A binder for this site has to solve a problem of mixed chemistry. The target, a bacterial DinB-like domain-containing protein, presents a largely helical surface where leucines, a valine, a phenylalanine and a tryptophan lie among several arginines and a glutamate. Covering the nonpolar side chains means coming close to charged ones, which are costly to strip of water unless they get a partner in return. All structures here were computed, so every effect on binding is a prediction rather than a measurement.

Target sequence: METEALLERLAVTPRRLAQLVADASDVALDAAPAGAWSAREVLAHLRDLELLVWRTGFARILVEEEPELPAFDQAAWALRRWRGRDRKEQLLGDFALQRQALLNAAAQLDAEHWERRGRITGGREVSLRGWLEAVAAHDDEHFAQLERLLGYTHAEAMERRRRWAEEWRP

Starting binder, 79 residues: MSFLKKLAKLLKKIEKLMIDNPDHFQALLKFRDIVINFLIRSHGNNHQSDKVFKKIVKVIQEFIDKFPDDDDDDDFDDD

Folding the sequences together gives this model.
Amino acid sequence: METEALLERLAVTPRRLAQLVADASDVALDAAPAGAWSAREVLAHLRDLELLVWRTGFARILVEEEPELPAFDQAAWALRRWRGRDRKEQLLGDFALQRQALLNAAAQLDAEHWERRGRITGGREVSLRGWLEAVAAHDDEHFAQLERLLGYTHAEAMERRRRWAEEWRP
Amino acid sequence: MSFLKKLAKLLKKIEKLMIDNPDHFQALLKFRDIVINFLIRSHGNNHQSDKVFKKIVKVIQEFIDKFPDDDDDDDFDDD
Repeated sequence: METEALLERLAVTPRRLAQLVADASDVALDAAPAGAWSAREVLAHLRDLELLVWRTGFARILVEEEPELPAFDQAAWALRRWRGRDRKEQLLGDFALQRQALLNAAAQLDAEHWERRGRITGGREVSLRGWLEAVAAHDDEHFAQLERLLGYTHAEAMERRRRWAEEWRP
Repeated sequence: MSFLKKLAKLLKKIEKLMIDNPDHFQALLKFRDIVINFLIRSHGNNHQSDKVFKKIVKVIQEFIDKFPDDDDDDDFDDD
């Protein structure tokens, strides 16, 4: 994917997340099938991984030669991070702040930086470009997960708000 | 040891402590974010010998050094 298009794609996720959950109640956010994450837990996961995985790997690939990037232990992290219920607005704001910091740093890179490499679990190499493409894929996977958990799509959320606004007009 | 190498080592130590010390997770997370920002700023530029910058890293390092360490290399001389 072209660098500029990739950064643009990454830049819209915070707004799309906020739009998707703008009218979600705490009950809706906390509802989950047995053994599955709630929408609140998915938002917390996105918020936490932005720093712990994505920005960390980004920084290491830039400053180390062929760094070994450790596997993320998602289950262990969930046990430590989700004991309390974080507010929706805090989760969205924290994610947006972390994503903006990533985008600001990425916007300063030249062509040589995008081809720097690290090694991931399993011994495979990943370029810095590939690392940020994985961020976009991760965004899309969890965005779709949120839509399934909430029971509506982003488009349906935006349509509902439009219809509500029409019903309350004088 | 170069300043970048010291920052990378500090980052790895913070990451280990976050796993081992859930009660301090939020503070360690904030310090990790600060160190990551310094690593990135130092990468593409030429002038990161800022006195304020180094003082902040020193404070973070001193805080991190108060945690117990599984590595027995922590035995310092009390000179």

In the starting model, the binder's second helix made most of the contacts, running from target Trp77 past Leu51 and Arg55 to Leu62. Its first helix and the connecting loop lay near target Arg60 and Arg80. Each candidate was compared with the parent sequence, meaning the best design up to that point.

## Asp33Phe

The Asp33Phe candidate was expected to be a weaker binder than the starting design. In the parent, Asp33 on the binder's second helix lay against target Leu51, formed a salt bridge with Arg55 and hydrogen-bonded to Gln98. Phenylalanine could offer neither polar interaction, which probably outweighed any nonpolar gain beside the leucine. The candidate could not be placed reliably, so its own contacts were unknown.

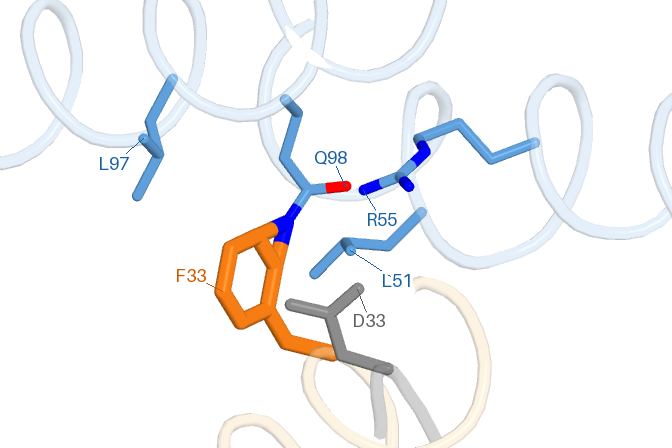
Binder Asp33Phe near target Leu51, Arg55, Leu97 and Gln98, with the old side chain gray, the new one orange and target residues blue. Here and below, any dashes link polar atoms that lie close in one sampled model; the discussion ignores those that don't recur across predictions.

## Lys12Trp/Ile40Ala

Lys12Trp/Ile40Ala ranked worse. Lys12, on the binder's first helix, had sat near the like charge of target Arg60, while Ile40, on the second, had rested against target Phe58, Ala59 and Ala105. Shrinking the isoleucine plausibly left that hydrophobic patch underfilled, but the tryptophan may have been just as disruptive. With no dependable model of the complex, neither could be singled out.

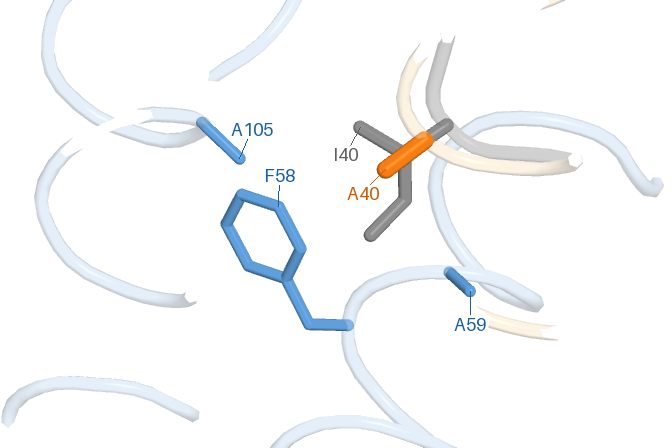
Binder Ile40Ala, overlaid on the parent's pose, with target Phe58, Ala59 and Ala105.

## Gly44Leu

Gly44Leu was predicted to strengthen binding. Gly44, on the binder's second helix, had made no consistent contact, whereas leucine reached target Leu62, Gln108 and Leu109. It probably helped by burying nonpolar surface that glycine left uncovered, and leucine is also the better helix former. Elsewhere, binder Ile19 settled against target Trp77 and Arg80, while binder His43 lost target His113 and binder Arg32 lay less closely against target Thr56. This candidate became the parent sequence.

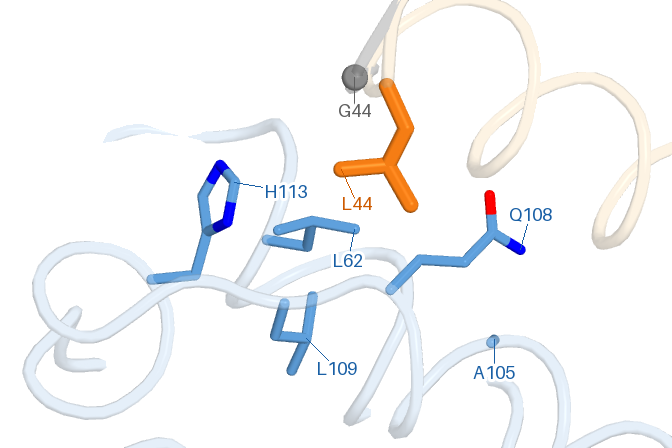
Binder Gly44Leu with target Leu62, Ala105, Gln108, Leu109 and His113.

## Leu44Arg

The predicted effect of Leu44Arg was negative. Arginine stayed against target Gln108 and hydrogen-bonded to its backbone, but gave up the leucine's contacts with target Leu62 and Leu109. The new polar bond apparently did not repay the lost hydrophobic burial.

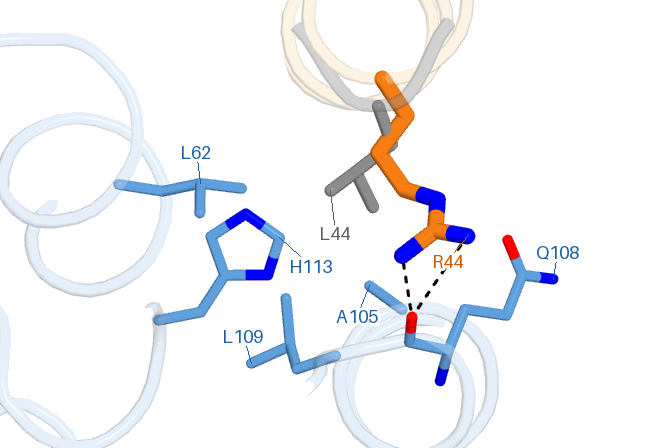
Binder Leu44Arg with target Leu62, Ala105, Gln108, Leu109 and His113.

## Leu44His

Leu44His ranked far worse than the parent. No trustworthy binding mode emerged to show what replaced the leucine's contacts. A flat, polar imidazole would seem a poor match for target Leu62 and Leu109, although that does not fully account for the size of the drop.

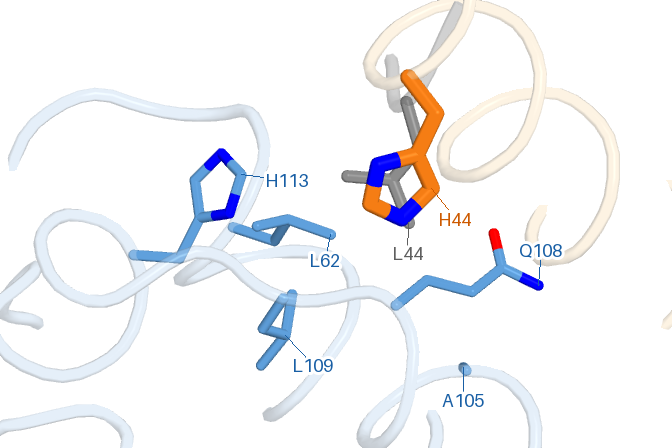
Binder Leu44His with target Leu62, Ala105, Gln108, Leu109 and His113.

## Leu44Trp

With Leu44Trp, binding was predicted to weaken. The indole kept the contact with target Gln108 but lost Leu62 and Leu109, while binder His43 regained its hydrogen bond to target His113. Being large and hydrophobic was evidently not enough. The variants at this position together suggested that leucine's compact, aliphatic shape was what fitted, and Leu44 stayed.

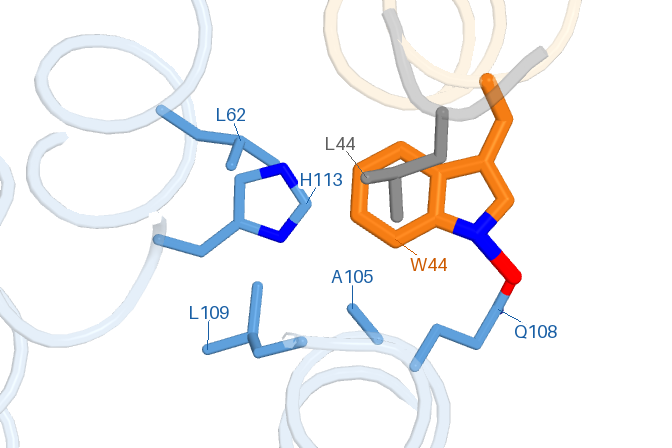
Binder Leu44Trp with target Leu62, Ala105, Gln108, Leu109 and His113.

## Leu29Pro

Leu29Pro was predicted to be strongly deleterious. Leu29 had lain against target Leu51 from within the binder's second helix. Proline lacks the amide hydrogen that a helix needs, so it may have distorted the main binding element as well as removing a hydrophobic contact. The modelled complex was too uncertain to confirm this.

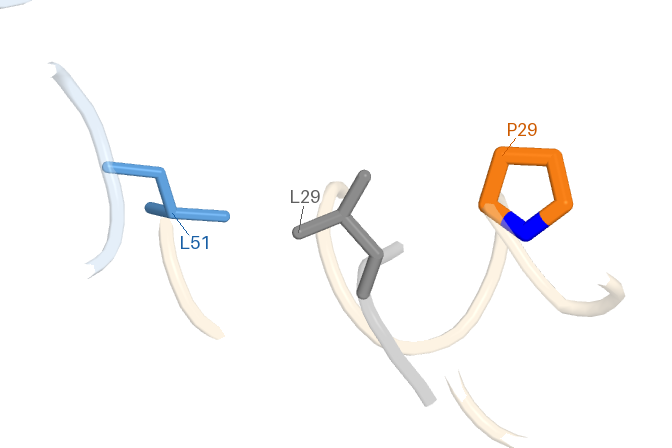
Binder Leu29Pro, overlaid on the parent's pose, beside target Leu51.

## Ile19His

The Ile19His candidate was expected to be a much stronger binder. Ile19, on the binder's first helix, had leaned on target Trp77 and Arg80, yet the histidine had no persistent contact, so local interactions did not explain the result. The gains came elsewhere: binder Lys12 and Glu15 formed salt bridges with target Glu64 and Arg60, respectively, and binder Leu29 reached target Leu52, while binder Ile36 left target Leu51. Releasing the isoleucine may have let the first helix settle where its charges were better matched. His19 was carried forward alongside Leu44.

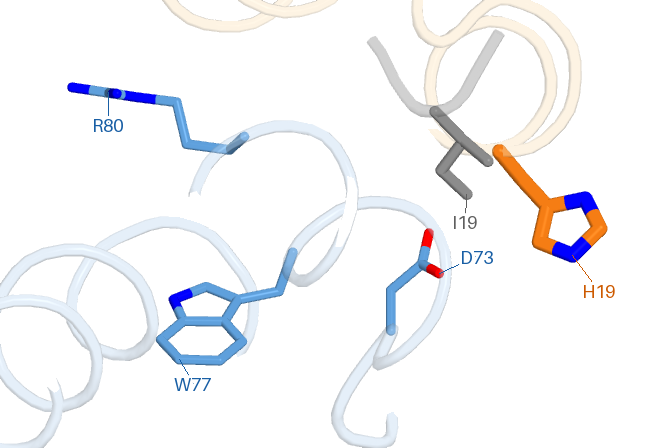
Binder Ile19His with target Asp73, Trp77 and Arg80.

## Pro22Asp

For Pro22Asp, the predicted effect was strongly negative. In this parent, Pro22 in the binder's loop had no lasting contact with the target, and the aspartate found none either. The binder moved on the surface, losing the salt bridges to target Glu64 and Arg60 and the contact between binder Met18 and target Leu52. Proline restricts the backbone, so in this sequence it may have helped hold the first helix in position.

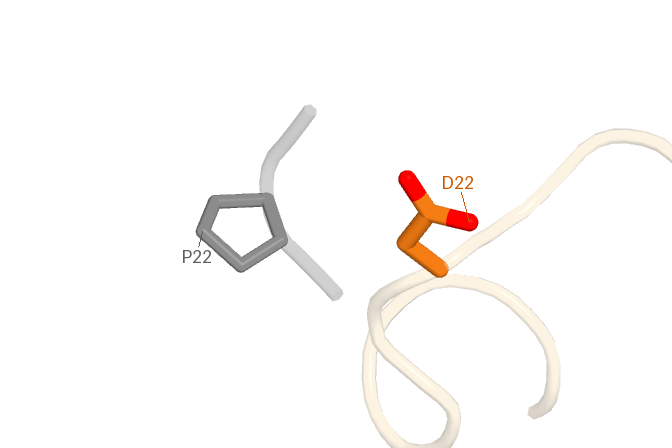
Binder Pro22Asp, with the parent overlaid on the new pose and no target residue near enough to draw.

## Arg32His

Arg32His was predicted to weaken binding. From the binder's second helix, Arg32 had lain along target Leu52 and Thr56, hydrogen-bonding to the backbone of the former and to the threonine. Histidine touched target Leu51 and Leu52 but made neither bond, presumably for lack of reach. Binder His19 moved against target Trp77 and Arg80, while the first helix's salt bridges and binder Leu29's contact with target Leu52 disappeared.

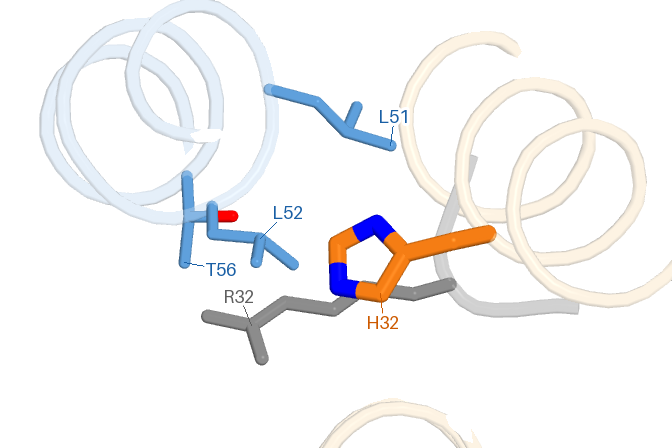
Binder Arg32His with target Leu51, Leu52 and Thr56.

## Ile36Tyr/Leu39Met

Ile36Tyr/Leu39Met was expected to give a far weaker binder. Both positions lay on the binder's second helix, where Ile36 had contacted target Arg55 and Thr56, and Leu39 target Val63. A tyrosine in the middle of the interface might have been too bulky for the helix to seat. The candidate yielded no convincing complex, however, and the methionine's share of the effect was unknown.

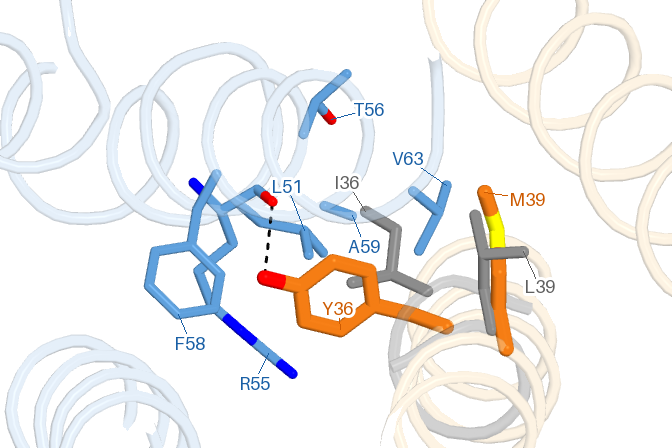
Binder Ile36Tyr/Leu39Met with target Leu51, Arg55, Thr56, Phe58, Ala59 and Val63.

## Arg32Ala

Arg32Ala ranked worse than the parent. Alanine touched only target Leu51, forfeiting the arginine's hydrogen bonds and packing at Leu52 and Thr56. As with histidine here, the first helix's salt bridges and binder Leu29's contact with target Leu52 were lost. Binder His19 again met target Trp77 and Arg80, this time hydrogen-bonding to the arginine. The similar rearrangements suggested that Arg32 helped set the orientation of the whole binder.

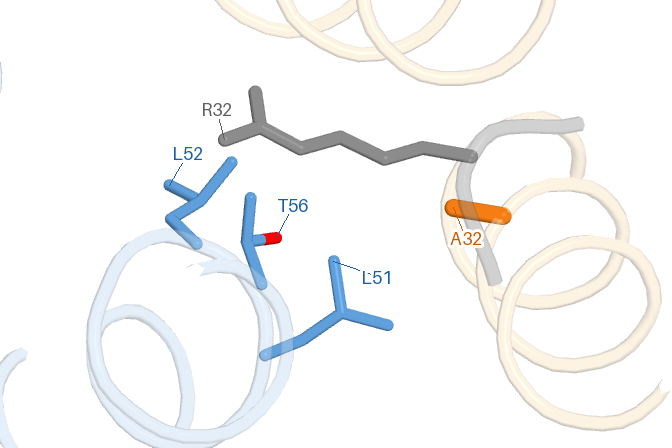
Binder Arg32Ala with target Leu51, Leu52 and Thr56.

## Leu11Met

Leu11Met was predicted to weaken binding sharply. Leu11, on the binder's first helix, had only grazed target Thr56 and Arg60, and methionine brushed Thr56 alone, a local difference too small to explain the outcome. Farther away, the salt bridges to target Glu64 and Arg60 broke and binder Leu29 left target Leu52. Binder His19 gained target Trp77, and binder Arg32 and Ile36 gained target Leu51. The more flexible methionine may have altered how the binder's helices sat together.

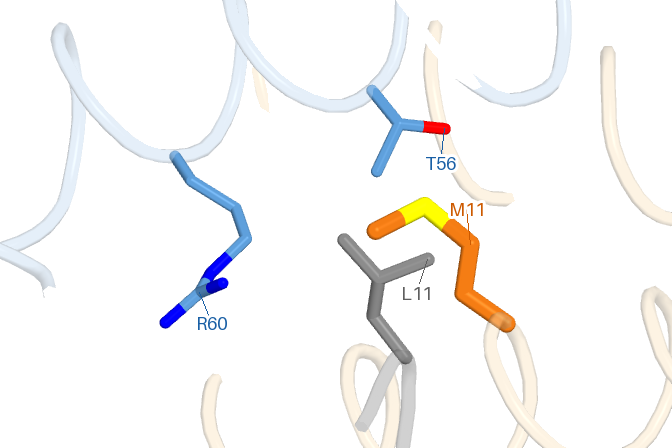
Binder Leu11Met with target Thr56 and Arg60.

## Lys12Ile/His19Asp

The predicted effect of Lys12Ile/His19Asp, both on the binder's first helix, was negative. Lys12 had lain against target Arg60 and paired with Glu64, whereas isoleucine made no regular contact, and binder Glu15 also lost its bridge to target Arg60. Asp19 gained a backbone hydrogen bond with target Arg80 that His19 had lacked. The lost charge pairing offered a plausible explanation, though the substitutions were not tested separately.

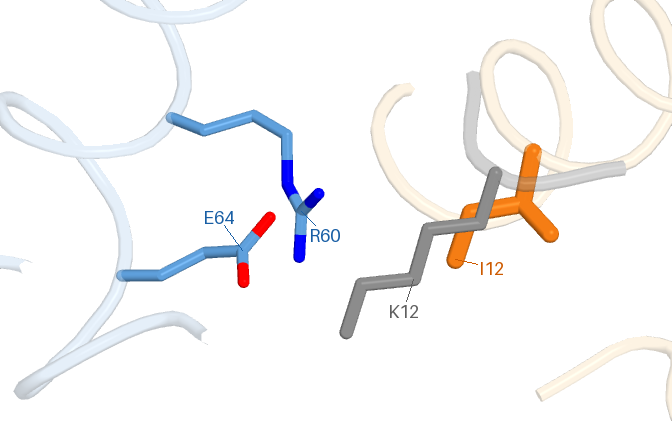
Binder Lys12Ile with target Arg60 and Glu64.

## Glu15Arg/Phe25His

Glu15Arg/Phe25His ranked much worse. Glu15, on the binder's first helix, had paired with target Arg60, so reversing its charge would be expected to turn attraction into repulsion. Phe25, on the second helix, had only a glancing contact with target Leu52 in this parent, and histidine made that position more polar. The binder's placement was too doubtful to give new contacts, and either substitution could have contributed.

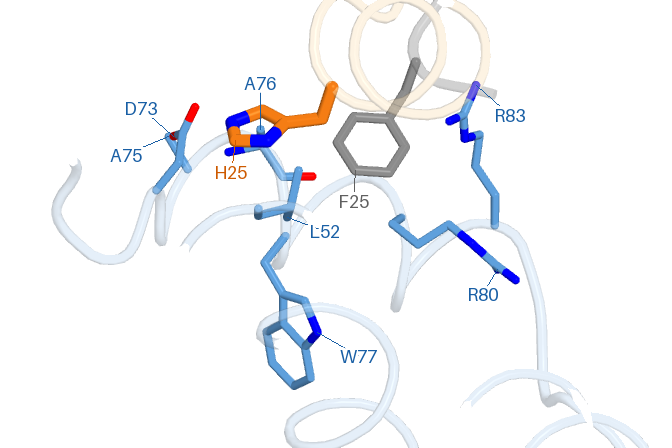
Binder Phe25His, overlaid on the parent's pose, with target residues including Leu52, Trp77 and Arg80.

## Ala8Val/Pro22Asp

Ala8Val/Pro22Asp was predicted to be beneficial. On the binder's first helix, Val8 made firm contact with target Glu64, which alanine had only skimmed. In the loop, where proline had been disengaged, Asp22 formed salt bridges with target Arg80 and Arg81. Binder Leu11 also closed onto target Arg60, although binder Glu15 lost that arginine and binder Leu29 lost target Leu52.

Pro22Asp alone had ranked far worse against the same parent, so its effect depended on context. Valine may have favored a placement that brought the carboxylate within reach of the arginines, but Ala8Val was never tried alone. The pair entered the parent sequence together.

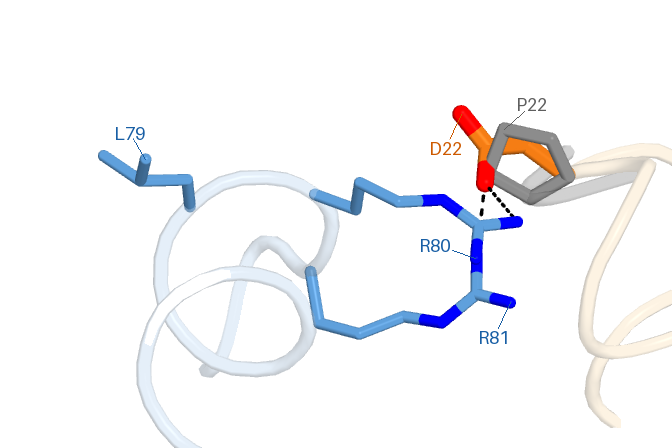
Binder Pro22Asp with target Leu79, Arg80 and Arg81.

## Arg32Asp

The Arg32Asp candidate was expected to be a weaker binder than the new parent. Aspartate made only marginal contact with target Leu51, Leu52 and Thr56, and its carboxylate could not take over as a hydrogen-bond donor. Binder Glu15 picked up a bond to target Thr56, but binder Leu11 lost target Arg60 and binder Leu29 lost target Leu51. Like histidine and alanine, aspartate seemed too short to do the arginine's job.

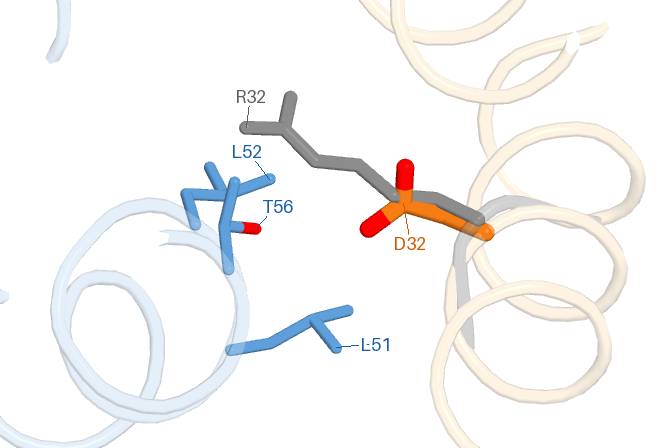
Binder Arg32Asp with target Leu51, Leu52 and Thr56.

## What this target wants

The best design carried Ala8Val/Ile19His/Pro22Asp/Gly44Leu. It ranked far better than the start, and its interface was predicted with confidence.

Final sequence: MSFLKKLVKLLKKIEKLMHDNDDHFQALLKFRDIVINFLIRSHLNNHQSDKVFKKIVKVIQEFIDKFPDDDDDDDFDDD

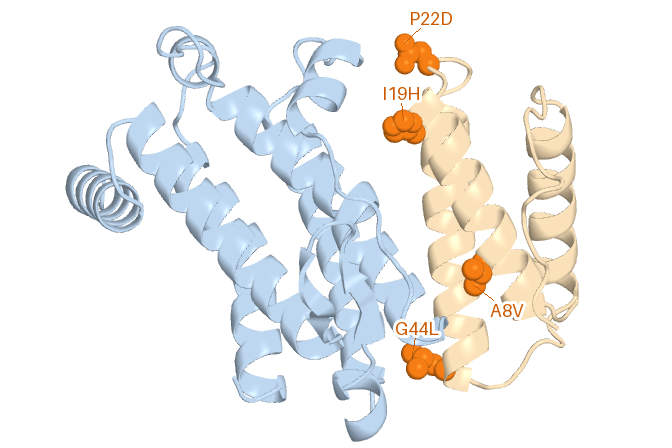
The final complex, with the target pale blue, the binder pale orange and side chains that differ from the start shown as orange spheres.

The predictions favor an interface carried by the binder's second helix. Its nonpolar face included Phe25 against target Trp77, Leu29 against target Leu51, Ile36 against target Arg55 and Thr56, and Ile40 against target Phe58, Ala59, Leu62 and Ala105, though only Leu29 among these was varied alone. The clearest preferences were for leucine at binder position 44, beside target Leu62 and Leu109, a long hydrogen-bond donor at 32, and an acid at 33 facing target Arg55.

Around that core, the models favor lysine at binder position 12 near target Glu64, leucine at 11 and histidine over isoleucine at 19. An acid at 22 suited target Arg80 and Arg81, but only when accompanied by Val8. The predictions argue against proline within the second helix, shortening Arg32, replacing Asp33 with a hydrophobic ring, and putting polar or oversized side chains at 44.